The target is HMPREF9430_01662, a UPF0473 protein from Erysipelotrichia. Its binding site combines exposed strands, a helical face bearing several hydrophobic side chains, and an acidic loop.

Target sequence, possibly one domain of the protein: MIENNTMMITDDAGNEHEVEILLTFENDDKTKKYVLFTDPNDEEGNVYAYSYNEDGSMDEVIDEEEWEMCQEVLGAFISEDDGE

Starting nanobody (VHH) sequence: EVQLVESGGGLVQPGGSLRLSCAASGFMFSLFSMSWVRQAPGKGLEWVATIRANSGPTDYVDSVQGRFTISRDNAKKSLYLQMNSLRAEDTAVYYCAREGIVINGRSGMGDKRGQGTLVTVSS

Here is the predicted structure of the unmutated complex.
Amino acid sequence: MIENNTMMITDDAGNEHEVEILLTFENDDKTKKYVLFTDPNDEEGNVYAYSYNEDGSMDEVIDEEEWEMCQEVLGAFISEDDGE
Amino acid sequence: EVQLVESGGGLVQPGGSLRLSCAASGFMFSLFSMSWVRQAPGKGLEWVATIRANSGPTDYVDSVQGRFTISRDNAKKSLYLQMNSLRAEDTAVYYCAREGIVINGRSGMGDKRGQGTLVTVSS
């Protein structure tokens, strides 16, 4: 559980709202950082995956390989309570 | 391993009540929307109710609205279905289901379903 971990995101219209961070991680060669988060206002419960740029901005993860990496990391994170 | 184990089914008269329970293990229960689905003898699966991951919004199929209440206890990793005013047409095997996770609009993790518990509503 990521306690007290929220961040502000800005949509294309410039509106800001707060989201809850599930986890952050780096790719294998540590060249890129990612954040997975949920939006309390999203009744569907979608998970959002974004990558960080060096300037602090974020891009939606669209690339198939990057998306699959996010899926694998999330799956491992979800299974942690089962790993005893 | 992911496990969903339903209990609480049985034989009940029309107008009666039952409370179904589902014990979950092997995953972070609180992150998933959870549902009850049912299958009447000789029929396909029918969605019954969903409770969102935040223990917030609930939603029901019209035929059970006002009679059934879905709830969850994230600390106990448990899902419940309170069934009141039962009717013969509610007879079915009831399954606890973990809904899959969608990441950026794409299905990231699949649904999971338990083995079910039989509810029979008969005079």

Residues are numbered sequentially along each chain, without an antibody numbering scheme. The structures and effects on binding are computed, so they are plausible estimates rather than measurements.

In the starting model, the binder's CDR1 lies against target Phe77 and Ile78, and CDR2 meets target Glu43 and Glu44. CDR3 pairs with the target strand at Val47 and reaches the helix carrying Trp67 and Gln71. Each step makes one change to the reference, the best design up to that point.

Step 1 changes binder serine 107 to glycine, and predicted binding is weaker. The CDR3 serine only grazes target Trp67, yet the variant cannot be placed reliably on the target. So little contact does not explain the loss, although glycine may make the loop too flexible. Ser107 stays.

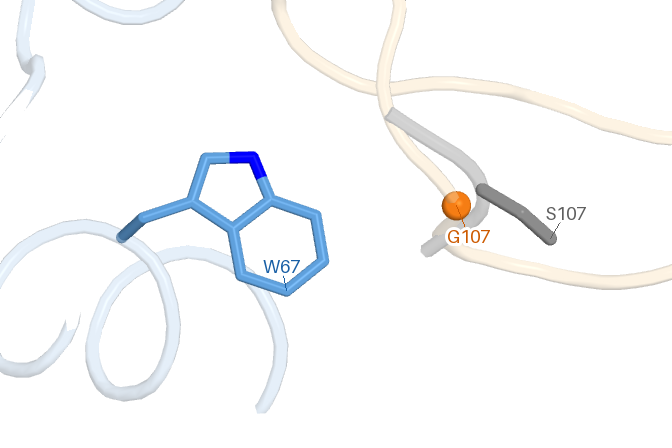
Serine 107 to glycine near target Trp67, with the old side chain in gray, the new in orange and target residues in blue. Dashes in these pictures mark polar contacts in a single prediction; some don't hold up in repeat predictions, and the text doesn't count them.

In step 2, changing binder arginine 106 to tryptophan is predicted to diminish binding. This CDR3 arginine forms a salt bridge with target Glu64 and rests against Trp67, whereas the variant has no dependable bound arrangement. Tryptophan cannot replace the charge pair, and its rigid ring may fit poorly. Arg106 is retained.

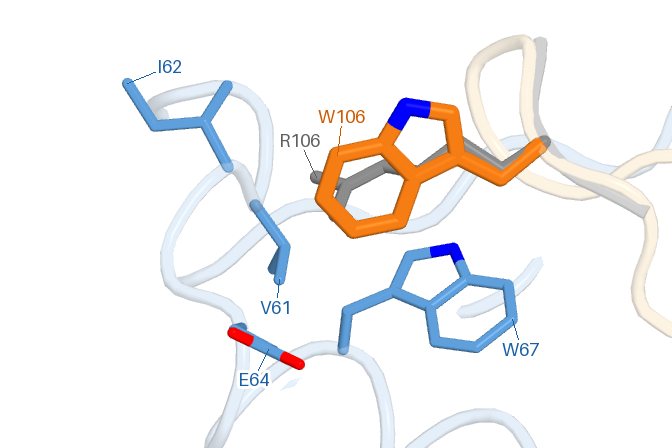
Arginine 106 to tryptophan, with target Val61, Ile62, Glu64 and Trp67.

Step 3, binder methionine 28 to isoleucine, leaves predicted affinity about the same. The CDR1 methionine touches target Phe77, Ile78 and Asp81. Isoleucine keeps only Phe77, while binder Leu31 gains contact with target Leu22, which may compensate. The reference keeps Met28.

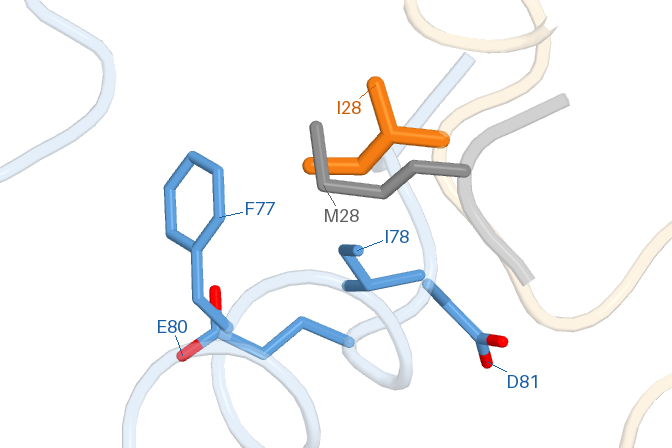
Methionine 28 to isoleucine, with target Phe77, Ile78, Glu80 and Asp81.

With binder proline 57 changed to asparagine in step 4, the modelled interaction gets stronger. The CDR2 proline simply rests against target Glu43, while asparagine hydrogen-bonds to it. Binder Leu31 also picks up target Leu22. A hydrogen-bond donor, which proline lacks, probably suits this acidic loop. Asn57 enters the reference.

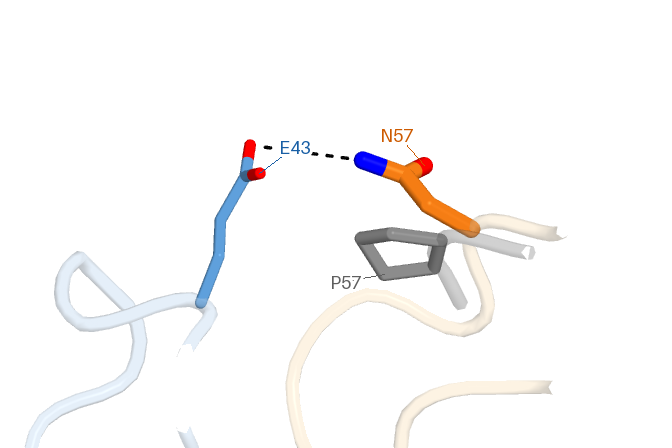
Proline 57 to asparagine beside target Glu43.

Step 5 changes binder arginine 52 to tryptophan, with essentially no effect on predicted binding. In the current reference, this CDR2 arginine lies against target Glu43 without a salt bridge. Tryptophan covers both Glu43 and Glu44, and binder Met109 gains contact with target Gly75. One large side chain can apparently substitute for another in this arrangement. Arg52 stays.

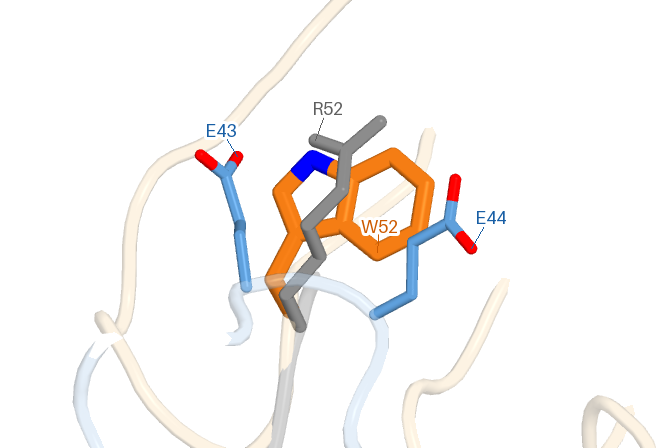
Arginine 52 to tryptophan beside target Glu43 and Glu44.

In step 6, binder asparagine 104 to arginine, predicted affinity is far lower. The CDR3 asparagine pairs backbone to backbone with target Val47, hydrogen-bonds to the backbones of Ala49 and Val61, and sits against Ala49 and Glu60. The variant yields no trustworthy complex. Arginine is probably too long for a place where a short amide bridges two target segments, and the change is dropped.

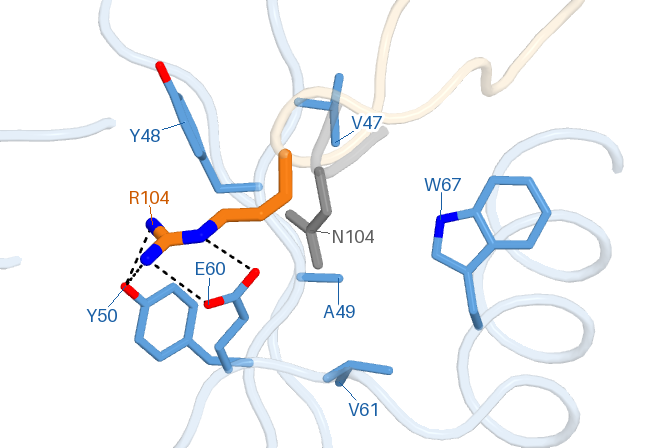
Asparagine 104 to arginine among target residues including Val47, Ala49, Glu60 and Val61.

Step 7 changes binder serine 30 to arginine and is predicted to boost binding. The CDR1 serine has no consistent partner, while arginine just reaches target Glu20 and Leu22. These contacts are faint, so the gain may reflect attraction to Glu20 and the generally acidic surface. Arg30 is carried forward with Asn57.

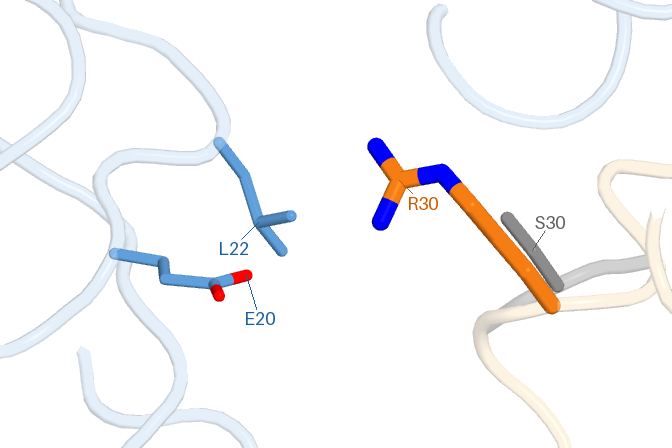
Serine 30 to arginine near target Glu20 and Leu22.

When step 8 changes binder methionine 28 to threonine, the modelled interaction gets weaker. Methionine contacts target Phe77, Ile78 and Asp81 and shares a backbone hydrogen bond with Ile78. Threonine still bonds to that backbone and touches Ile78 and Asp81, but loses Phe77. Because the tolerated isoleucine keeps Phe77, hydrophobic contact with this ring seems to matter. Met28 remains.

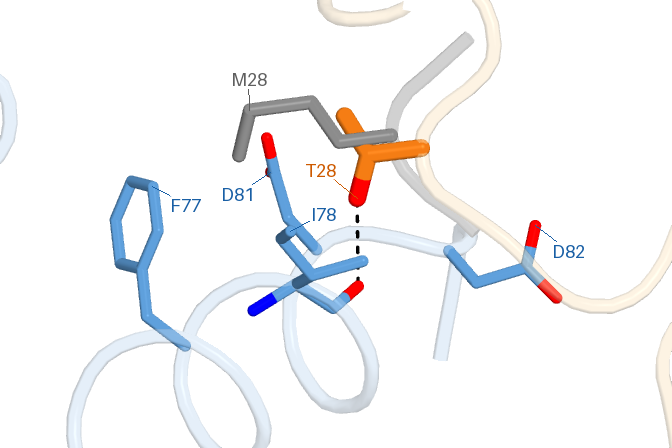
Methionine 28 to threonine, with target Phe77, Ile78, Asp81 and Asp82.

Step 9, binder asparagine 54 to phenylalanine, gives lower predicted affinity. The CDR2 asparagine hydrogen-bonds to the backbones of target Asp39 and Asp42 and touches Gly45. Phenylalanine instead leans on target Thr38. Its ring cannot make those hydrogen bonds, and the new packing appears to be a poor exchange. The reference is unchanged.

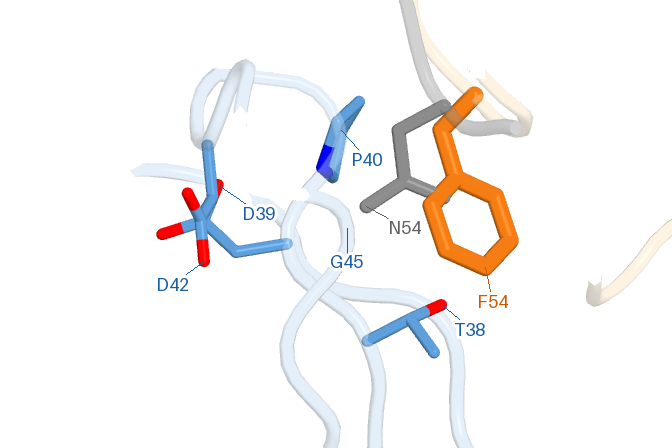
Asparagine 54 to phenylalanine, with target Thr38, Asp39, Pro40, Asp42 and Gly45.

In step 10, binder glycine 108 to aspartate is predicted to diminish binding sharply. The backbone of this CDR3 glycine hydrogen-bonds to target Gln71, while the variant's position on the target is uncertain. A side chain may crowd the helix or distort the loop, and negative charge could add a penalty on this acidic target. Gly108 is kept.

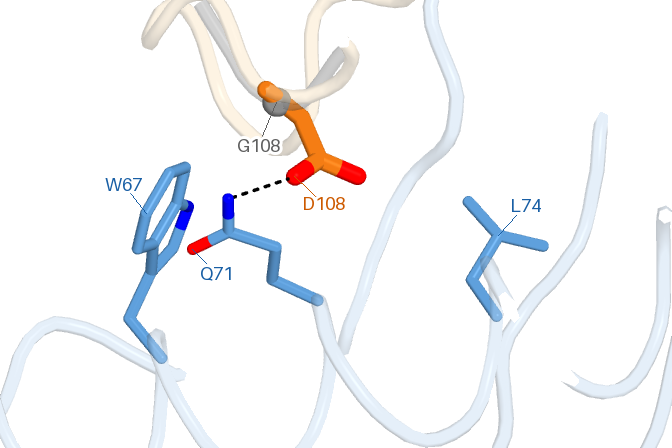
Glycine 108 to aspartate near target Trp67, Gln71 and Leu74.

Step 11 changes binder glycine 108 to lysine, and predicted binding is much weaker. Lysine loses the bond to target Gln71 and finds no lasting contact. Binder Ser107 now meets target Trp67, binder Met109 shifts from target Ile78 to Gln71, and binder Val102 loses target Asn46. Since both charges fare badly, the position probably depends on glycine's small size or backbone freedom. Gly108 again stays.

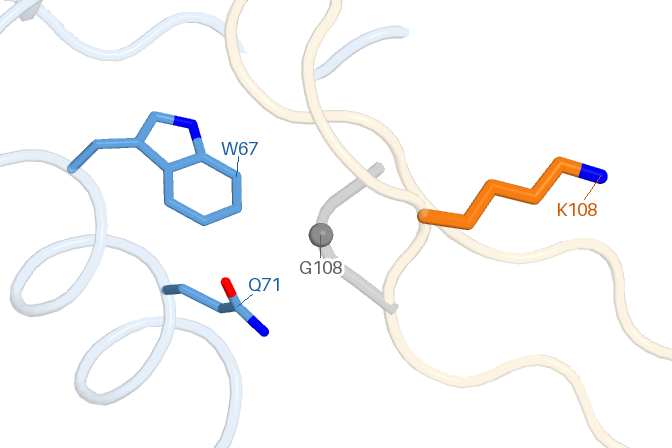
Glycine 108 to lysine near target Trp67 and Gln71.

For step 12, binder phenylalanine 27 to leucine, predicted affinity is lower. The CDR1 phenylalanine brushes target Ile78 and Asp82, and leucine brushes only Ile78. Binder Gly26 loses its backbone hydrogen bond to target Asp82, and binder Met28 loses target Asp81. Leucine seems to unsettle its neighbours while adding nothing, and it is not adopted.

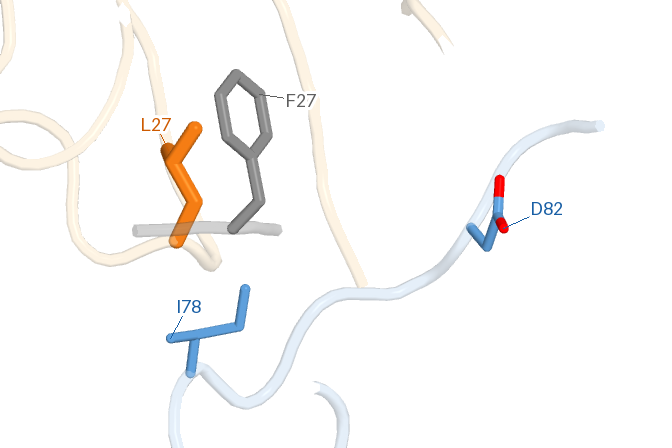
Phenylalanine 27 to leucine beside target Ile78 and Asp82.

Step 13 changes binder phenylalanine 27 to lysine, and predicted affinity is higher. In place of the ring's glancing contacts, lysine lies along target Phe77, Ile78 and Glu80, with a backbone hydrogen bond to Ile78 and a salt bridge to Glu80. The neighbouring contacts lost with leucine disappear here too, and binder Leu31 trades target Ile78 for Thr38. Binder Met28 gains target Leu22, and binder Ser33 hydrogen-bonds to target Glu44. Lysine's hydrocarbon stem and charged tip probably suit this mixed surface, though the wider rearrangement may also contribute. Lys27 joins the reference.

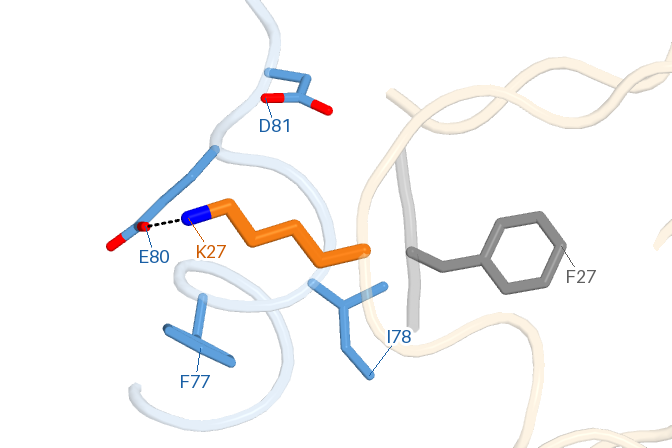
Phenylalanine 27 to lysine, with the old binder laid onto the new pose beside target Phe77, Ile78, Glu80 and Asp81.

Step 14 changes binder asparagine 54 to phenylalanine in this updated reference, and the modelled interaction gets much weaker. Asparagine now hydrogen-bonds to the target backbone at Asp39, Asp42 and Glu44 and pairs its own backbone with Glu43. Phenylalanine offers only contact with target Thr38 and Gly45. Binder Ser33 also loses target Glu44, and binder Arg52 loses its packing and salt bridge with target Glu43. The penalty exceeds that in step 9, plausibly because a more extensive polar network is disturbed. Asn54 is retained.

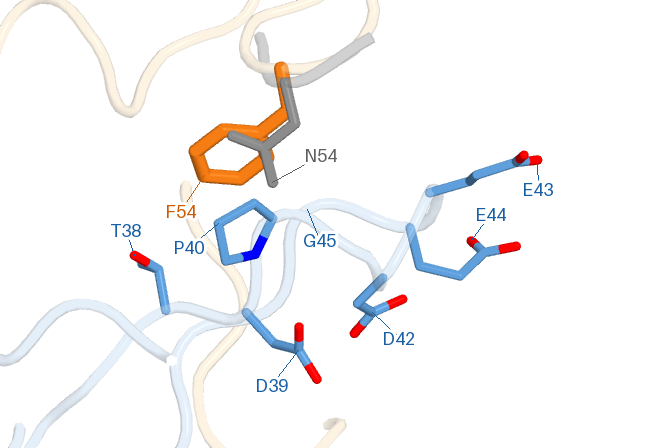
Asparagine 54 to phenylalanine among target residues including Thr38, Asp39, Asp42, Glu43, Glu44 and Gly45.

In step 15, binder asparagine 104 to proline makes predicted binding far weaker. Asparagine bonds to the target backbone at Val47, Ala49 and Val61 and nestles against Tyr48, Ala49 and Glu60. No reliable placement emerges for the variant. Proline lacks both a backbone NH and a side-chain amide, so it probably cannot sustain this pairing. The change is discarded.

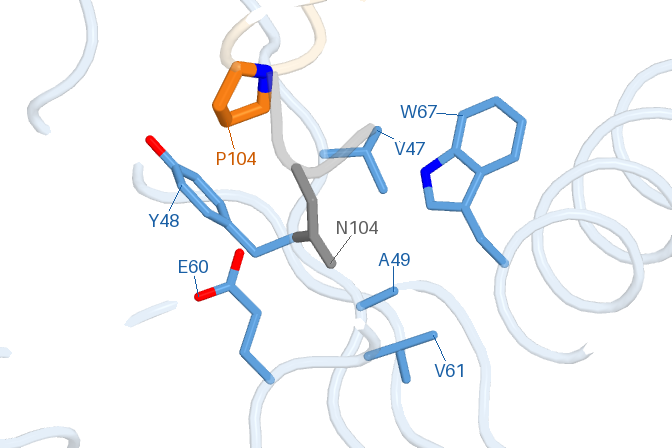
Asparagine 104 to proline, with the variant laid onto the earlier design's pose near target Val47, Tyr48, Ala49, Glu60 and Val61.

Step 16 changes binder arginine 52 to asparagine and is predicted to diminish binding. Arginine now forms salt bridges with target Glu43 and Glu44, whereas asparagine scarcely reaches Glu43. Binder Ser33 loses its bond to target Glu44, and binder Asn54 loses its bonds to the target backbone at Glu43 and Glu44. Uncharged tryptophan is tolerated in an earlier reference, so lost reach may matter as well as lost charge. Arg52 stays.

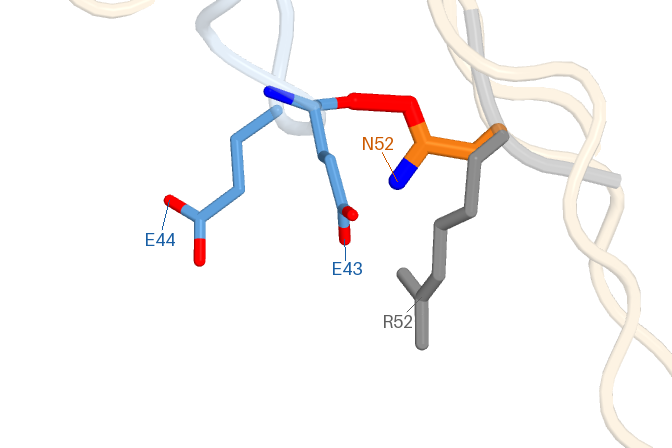
Arginine 52 to asparagine beside target Glu43 and Glu44.

The best design overall is the reference from step 13, which combines proline 57 to asparagine, serine 30 to arginine and phenylalanine 27 to lysine. Its predicted binding is far stronger than that of the starting design, and its interface is modelled with moderate confidence. In this model, binder Arg30 forms a salt bridge with target Glu20. Binder Asn57 no longer shows its bond to target Glu43, leaving its final contribution uncertain.

Final nanobody sequence: EVQLVESGGGLVQPGGSLRLSCAASGKMFRLFSMSWVRQAPGKGLEWVATIRANSGNTDYVDSVQGRFTISRDNAKKSLYLQMNSLRAEDTAVYYCAREGIVINGRSGMGDKRGQGTLVTVSS

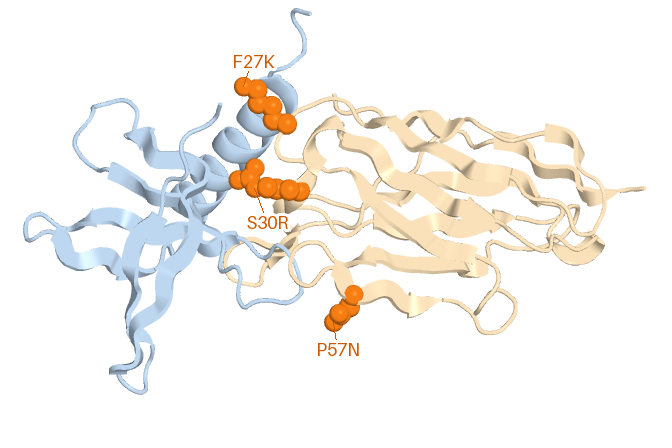
The whole final complex, with the target in pale blue, the binder in pale orange and side chains that differ from the start as orange spheres.

Against this target, the predictions favor a CDR3 that pairs its backbone with target Val47 through binder Val102 and Asn104. They favor a short amide at binder position 104, arginine at 106 facing target Glu64, serine over glycine at 107, and glycine at 108 beside target Gln71. Binder Ile101, Ile103 and Met109 supply hydrophobic contact, although no step tests them.

In CDR1, the preferred pattern is long, positive side chains at 27 and 30, facing target Glu80 and Glu20, with a hydrophobic residue at 28 against target Phe77. In CDR2, it is asparagine at 54 for the acidic loop's backbone, a far-reaching side chain at 52, and perhaps a hydrogen-bond donor at 57.

The changes to avoid most, given their predicted cost, are arginine or proline at binder position 104, either charge at 108, and phenylalanine at 54. Tryptophan at 106, glycine at 107, leucine at 27, threonine at 28 and asparagine at 52 carry smaller but clear predicted penalties.